# Side-chain requirements of a minibinder against an anti-sigma factor antagonist

The target is the anti-sigma factor antagonist from Ectothiorhodospiraceae.

Target sequence: MQVNEETIDGVLVVSPAGRLDSNTSPEFEAHLFQRMEEHPSLVIRFGDVDYISSAGLRVMLMTAKKVKQNGGRLVLCEIGDPIREVFEISGFLTILEVCDDPRGAVERVNA

Starting binder sequence: SFREEIKEEYKKAFKIMREYLKKNGQLDEGFEDDFPNFDDLEDLGLDDDELFSIVKKIKERLQ

Computed backbone of the complex, before any changes:
Amino acid sequence: MQVNEETIDGVLVVSPAGRLDSNTSPEFEAHLFQRMEEHPSLVIRFGDVDYISSAGLRVMLMTAKKVKQNGGRLVLCEIGDPIREVFEISGFLTILEVCDDPRGAVERVNA
Amino acid sequence: SFREEIKEEYKKAFKIMREYLKKNGQLDEGFEDDFPNFDDLEDLGLDDDELFSIVKKIKERLQ
């Protein structure tokens, strides 16, 4: 799974591409946890993610837990078709912070 | 306790959600093993109202 990164206004923005499933999620989780050692807050762009499984959802929850422990904020953005339905039926959108685009997400992290 | 009641309702909602995803061809192979259980939600530090909101949202989507 390809993961791109950029820094916007001091905030690490992570952009995974392809599938977040049981095969790819362990590597992605390890990547995020390594990056959080230097970046207490994160923005994750889902615009290039075309599939998310329960394993991928679990990674998002574990990341949110770690970010909260670090005193930071996690904001997700660009959650659209085909993955939006999975996020919505899980009930997790009531506890995960979501925006439409990465600029809005970075503003929330820095607010 | 209210927390224990929410836990039982989450187990029911999880079952309904699994059946919904299965019926619509959206259930992946890892769902049952990887999906967050109630202990995972508690570890996030959510209060009772937040936990209840998750359960309520699942039920609203799947009625």

Every structure described here, and every gain, loss or lack of change in binding, is computed rather than measured.

## The central loop and its flanking helices

The first variant carries D34N in the binder's central loop, where Asp34 only grazes target Ser22, Ser54, Ala55 and Arg58. Predicted binding is greatly improved, and the substitution is kept. Asn34 rests against target Ser54 and Ala55 and forms a backbone hydrogen bond with Arg58, while binder Asp28 gains a hydrogen bond to target Ser54. A neutral amide probably settles against this surface more readily than a carboxylate, which is costly to strip of water.

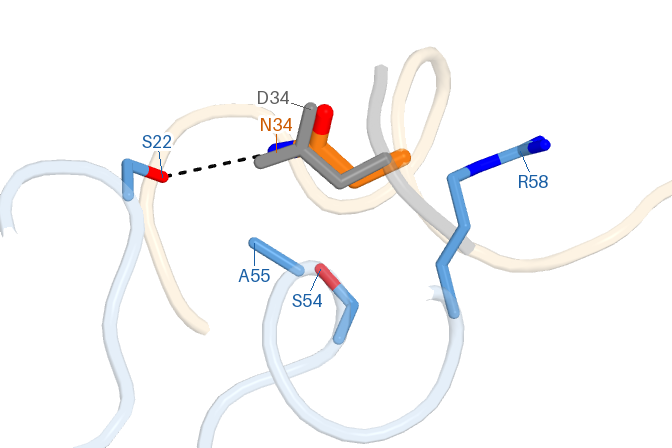
D34N beside target Ser22, Ser54, Ala55 and Arg58, with the old side chain gray, the new one orange and target residues blue. Each close-up shows one of several predicted models, with close polar atoms joined by dashes; the text counts only contacts that most of the models share.

In binder helix 1, L21F enlarges a leucine that lightly touches target Ile89. The variant is far inferior by the score and is discarded. Phe21 reaches target Leu57 and Val86, but other contacts disappear, including that of binder Leu41 with target Phe92. In this sequence, accommodating the ring may shift the rest of the binder.

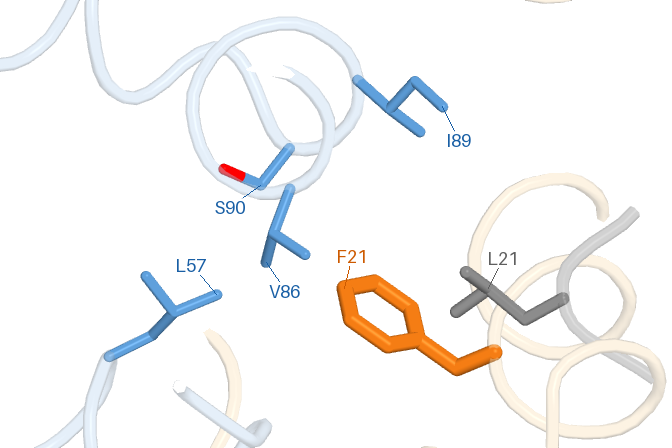
L21F with target Leu57, Val86, Ile89 and Ser90.

The next variant combines Y20L in helix 1 with I54V and K57Q in helix 3. Binder Tyr20 hydrogen-bonds to target Glu85 and lies on Ile89; binder Ile54 contacts target Gly91, Phe92 and Ile95; and binder Lys57 contacts target Gly91 and Thr94. The result is expected to be a stronger binder and becomes the best design so far. Leu20 retains target Ile89, Val54 and Gln57 both meet target Thr94, and binder Asn24 now hydrogen-bonds to target Glu85. The gain cannot be assigned to any one substitution.

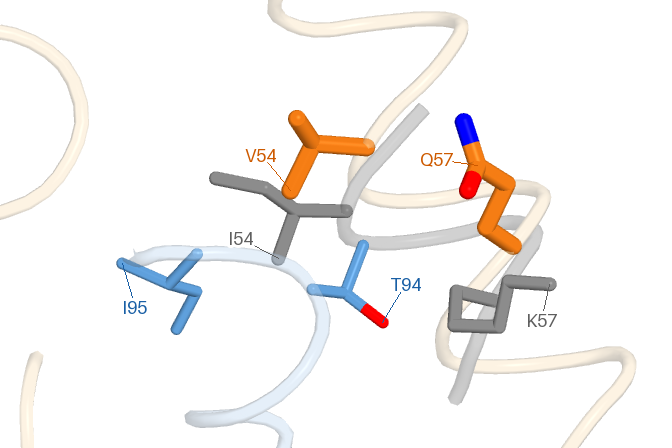
I54V and K57Q near target Thr94 and Ile95, with the old binder laid onto the new pose.

M17A shortens a helix 1 methionine that lies against target Ile89 and Ser90. This variant is superior by the score and is carried forward. Ala17 still touches target Ile89, and as the packing rearranges, binder Phe31 and Val54 pick up target Ser54 and Ile95, respectively. Although some other contacts are lost, removing bulk may let the binder seat more comfortably.

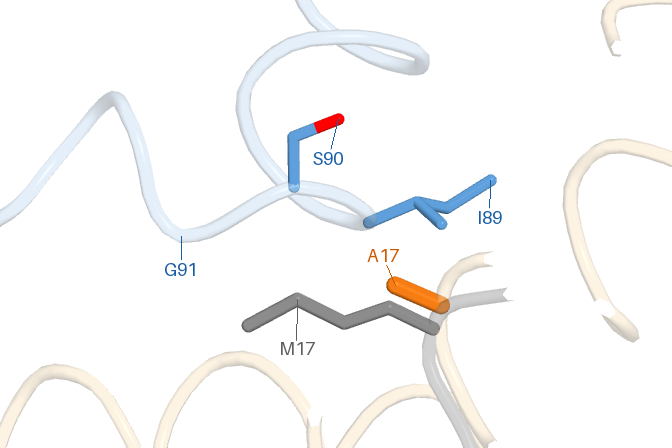
M17A with target Ile89, Ser90 and Gly91.

## Helix 3 and the central loop

Q57F replaces a binder glutamine that now lies against target Glu88, Gly91 and Leu93 and hydrogen-bonds to the Leu93 backbone and to Thr94. Predicted binding is reduced, so Gln57 stays. The ring contacts target Glu88, Gly91 and Thr94 but cannot supply those hydrogen bonds, which probably accounts for the decline.

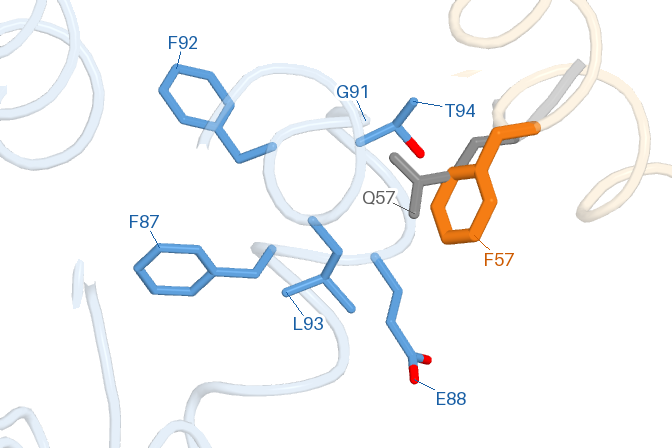
Q57F with target Phe87, Glu88 and Gly91 to Thr94.

F35Y, D43P and Q57H are then made together. Beforehand, Phe35 in the loop rests on target Ser90, Asp43 in helix 2 forms a salt bridge with target Lys65, and Gln57 holds its hydrogen bonds. The variant is expected to be a much weaker binder and is dropped. It cannot be placed reliably on the target, so its contacts are unknown. Proline may disturb helix 2, though either of the other substitutions could also contribute.

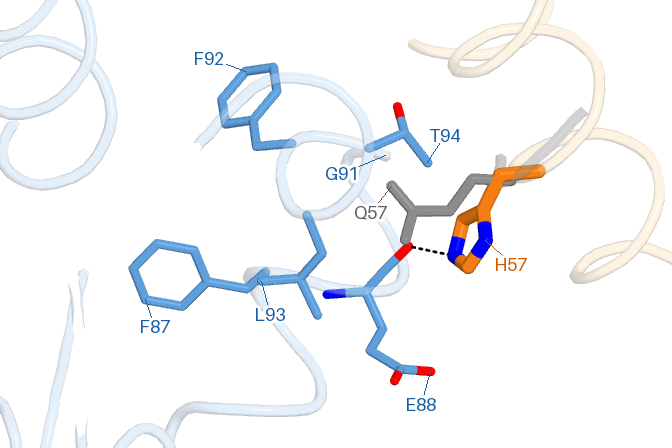
Q57H with target Phe87, Glu88 and Gly91 to Thr94.

N34D and Q57K restore two starting residues. At this stage binder Asn34 hydrogen-bonds to target Ser54 and touches Arg58, while binder Gln57 bonds to target Leu93 and Thr94. Predicted binding is sharply reduced, and neither reversion is kept. Asp34 only brushes target Arg58, and Lys57 meets target Gly91 and Thr94 without hydrogen bonds. This is consistent with a preference for amides at both positions, although their effects are not separated here.

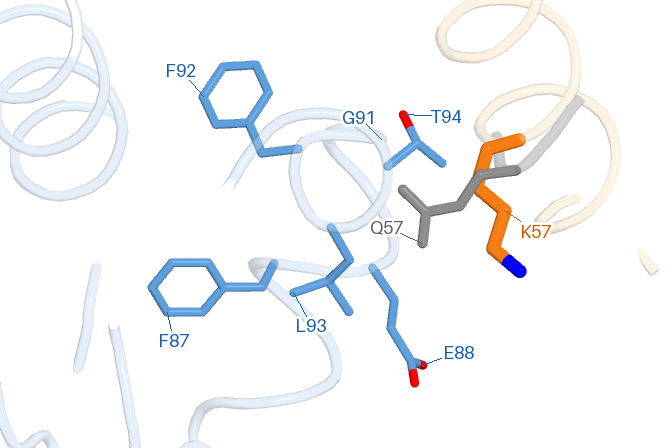
Q57K with target Phe87, Glu88 and Gly91 to Thr94.

Near the end of helix 3, R61K exchanges an arginine that forms salt bridges with target Glu85 and Glu88 and leans on Ile89. Predicted binding is essentially unchanged, and the best design so far retains Arg61. Lys61 preserves the contacts with target Glu88 and Ile89, suggesting that the bridge to Glu85 is dispensable from this position.

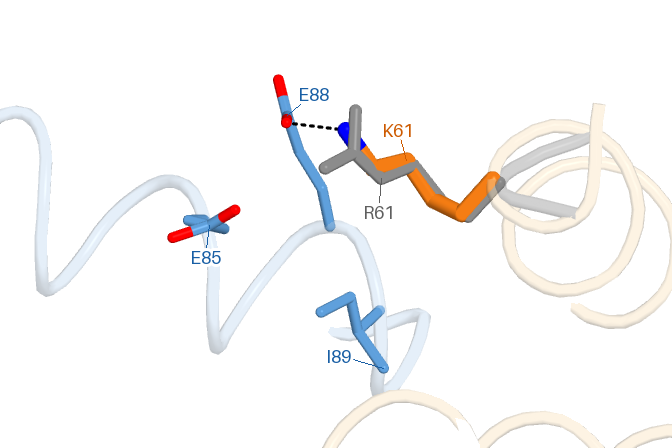
R61K with target Glu85, Glu88 and Ile89.

## Helix 2 and the surrounding contacts

Another variant joins L21F and N34D with L44V in helix 2. Binder Leu21 contacts target Ile89, Asn34 engages target Ser54 and Arg58, and Leu44 sits against target Leu61, Ala64 and Lys65. By the score the combination is far inferior, and it is set aside. Phe21 packs broadly, but Asp34 scarcely reaches the target, and Val44 loses target Ala64 while gaining a backbone hydrogen bond to Lys68. Given the effect of D34N alone, the aspartate is a likely contributor.

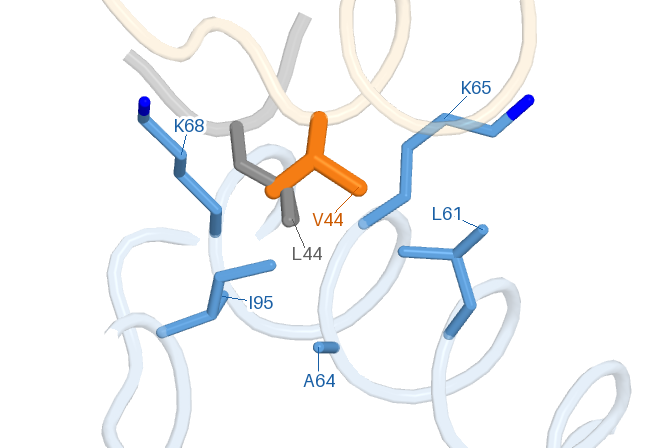
L44V with target Leu61, Ala64, Lys65, Lys68 and Ile95.

D43Y puts an aromatic ring in place of the binder aspartate paired with target Lys65. A weaker binder is expected, and Asp43 remains. Tyr43 still lies against the lysine but offers no salt bridge, so the negative charge appears to matter.

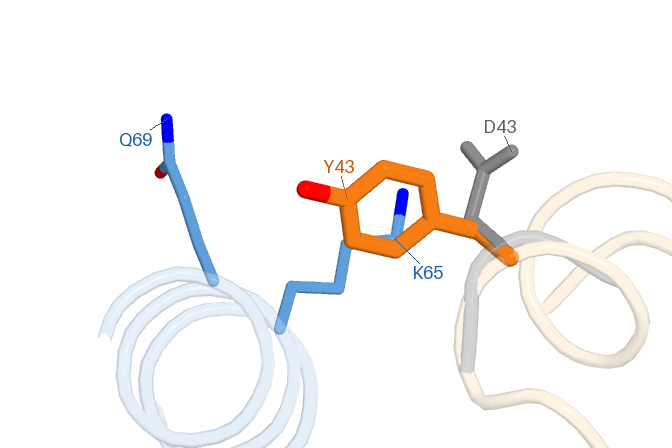
D43Y with target Lys65 and Gln69.

D43E, S53A and R61K follow as a group. Binder Asp43 pairs with target Lys65, binder Ser53 in helix 3 grazes target Thr94, and binder Arg61 pairs with target Glu85 and Glu88. The variant is about equal by the score and is not adopted. Glu43 keeps the bridge to target Lys65, Lys61 keeps the one to target Glu88, and Ala53 stays marginal. Charge seems more important than exact side-chain length at positions 43 and 61.

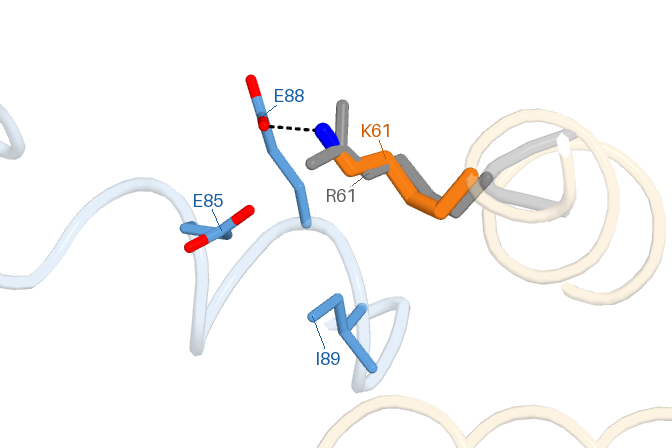
R61K beside target Glu85, Glu88 and Ile89.

D28L and V54W alter a loop aspartate that hydrogen-bonds to the side chain and backbone of target Ser54, and a helix 3 valine that touches target Thr94 and Ile95. Predicted binding is greatly reduced, and both are rejected. No dependable model of the complex emerges. Lost hydrogen bonds and crowding by tryptophan are both plausible causes.

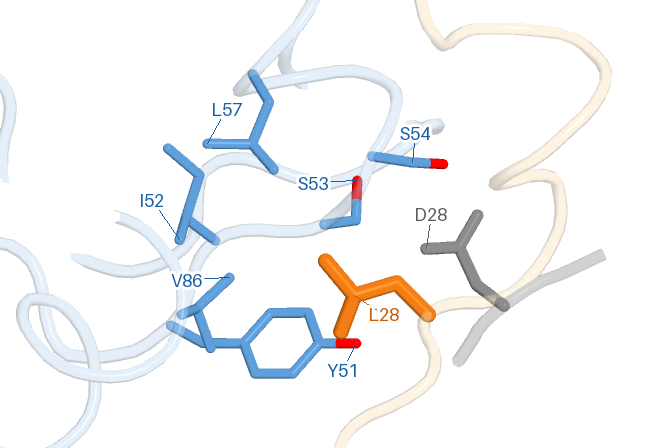
D28L with target Tyr51 to Ser54, Leu57 and Val86.

L44D introduces a carboxylate where binder Leu44 meets target Leu61, Ala64 and Lys65. This variant is expected to be a far weaker binder, so the leucine is retained. Its placement on the target is uncertain. Despite the nearby lysine, the patch presumably needs a nonpolar partner, and aspartate is also a poor helix former.

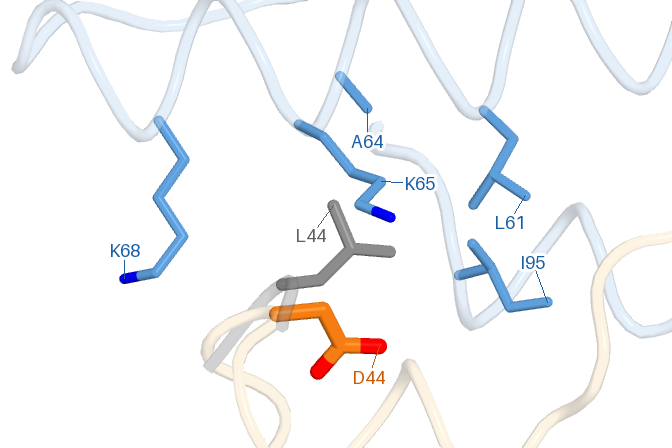
L44D laid onto the earlier design's pose, with target Leu61, Ala64, Lys65, Lys68 and Ile95.

## Helices 1 and 3 around target Ile89

I58L changes the branching of a helix 3 residue that rests on target Ser90 and Gly91. The variant is inferior by the score and is not kept. Leu58 only skims target Ile89 and Gly91, and binder Gln57 loses its hydrogen bond to the target Leu93 backbone. Shape, as well as hydrophobicity, appears to count here.

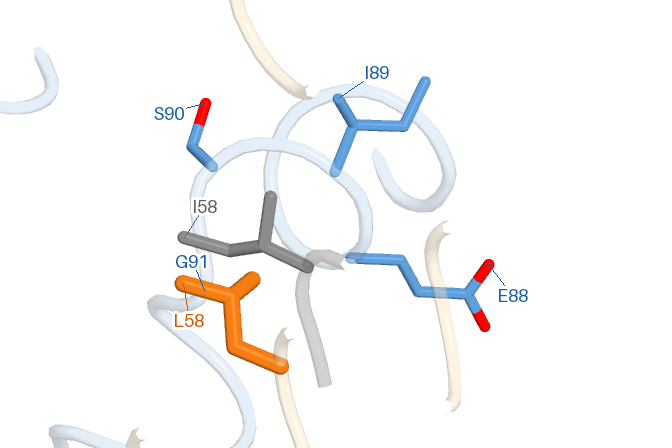
I58L with target Glu88, Ile89, Ser90 and Gly91.

F35E, V54Q and R61S together replace the binder phenylalanine on target Ser90, the valine on target Thr94 and Ile95, and the arginine paired with target Glu85 and Glu88. Predicted binding is much reduced, leaving the best design so far in place. With no trustworthy bound arrangement to inspect, the loss of nonpolar packing and of positive charge remain only possible explanations.

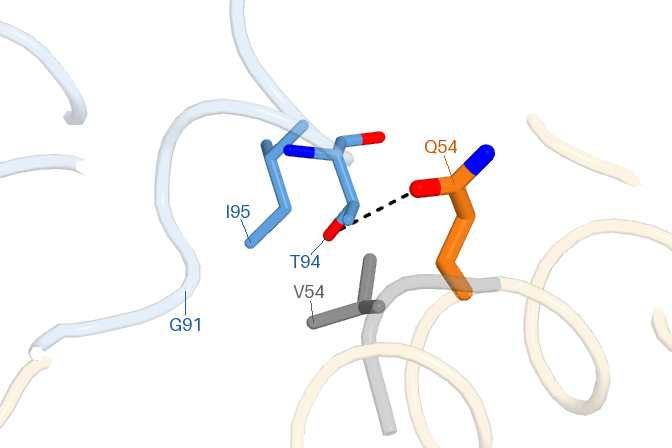
V54Q with target Gly91, Thr94 and Ile95.

In helix 1, L21F is paired with N24R. Binder Leu21 touches target Ile89, and binder Asn24 hydrogen-bonds to target Glu85. Predicted binding is improved, and both substitutions are kept. Phe21 nestles among target Leu57, Val86, Ile89 and Ser90, Arg24 forms a salt bridge with target Glu85, and binder Gln26 gains contacts with target Tyr51 and Ile52. Because L21F alone is strongly unfavorable in an earlier design, the ring's fit may depend on Arg24 or on intervening substitutions such as M17A. No variant separates these possibilities.

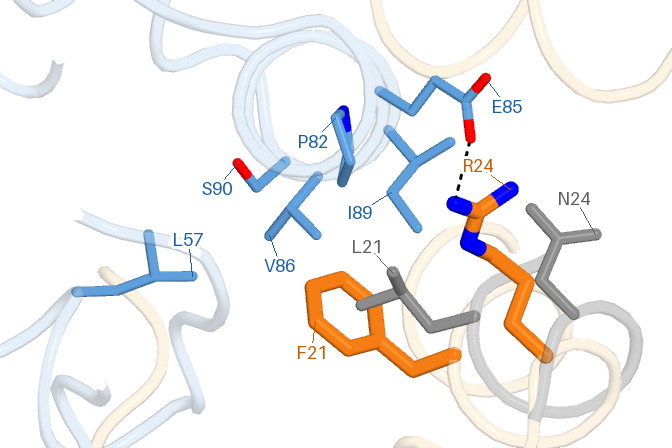
L21F and N24R with target Leu57, Pro82, Glu85, Val86, Ile89 and Ser90.

## The interface as a whole

This last variant is the best overall and is expected to be a much stronger binder than the starting design. It carries M17A, Y20L, L21F, N24R, D34N, I54V and K57Q.

Final binder sequence: SFREEIKEEYKKAFKIARELFKKRGQLDEGFEDNFPNFDDLEDLGLDDDELFSVVKQIKERLQ

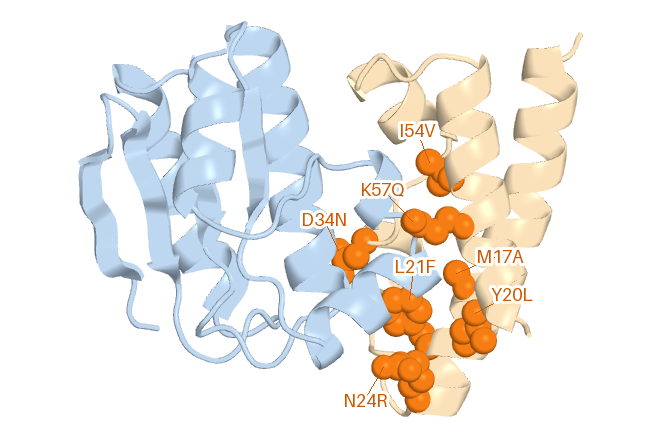
The final complex, with the target pale blue, the binder pale orange and side chains that differ from the start as orange spheres.

The predictions favor closely fitted nonpolar side chains: binder Leu44 against target Leu61 and Ala64, binder Ile58 against target Ser90 and Gly91, and a small residue at binder position 17 beside target Ile89. Binder Leu20, Phe35 and Val54 extend this packing, although none is tested alone, and Phe21 is favored only in the final context.

Among polar contacts, the predictions favor neutral amides at binder positions 34 and 57, hydrogen-bonded near target Ser54 and to the target Leu93 backbone, with binder Asp28 also bonding to target Ser54. Complementary charges complete the interface: an acid at position 43 for target Lys65, arginine or lysine at 61 for target Glu88 and, alongside Phe21, arginine at 24 for target Glu85.

The predictions disfavor aspartate at binder position 34 or 44, aromatic replacements that remove the polar bonds at 43 or 57, and leucine at 58. Proline in helix 2, leucine at 28, tyrosine or glutamate at 35, and tryptophan or glutamine at 54 also warrant caution, though the evidence against them comes only from combined substitutions.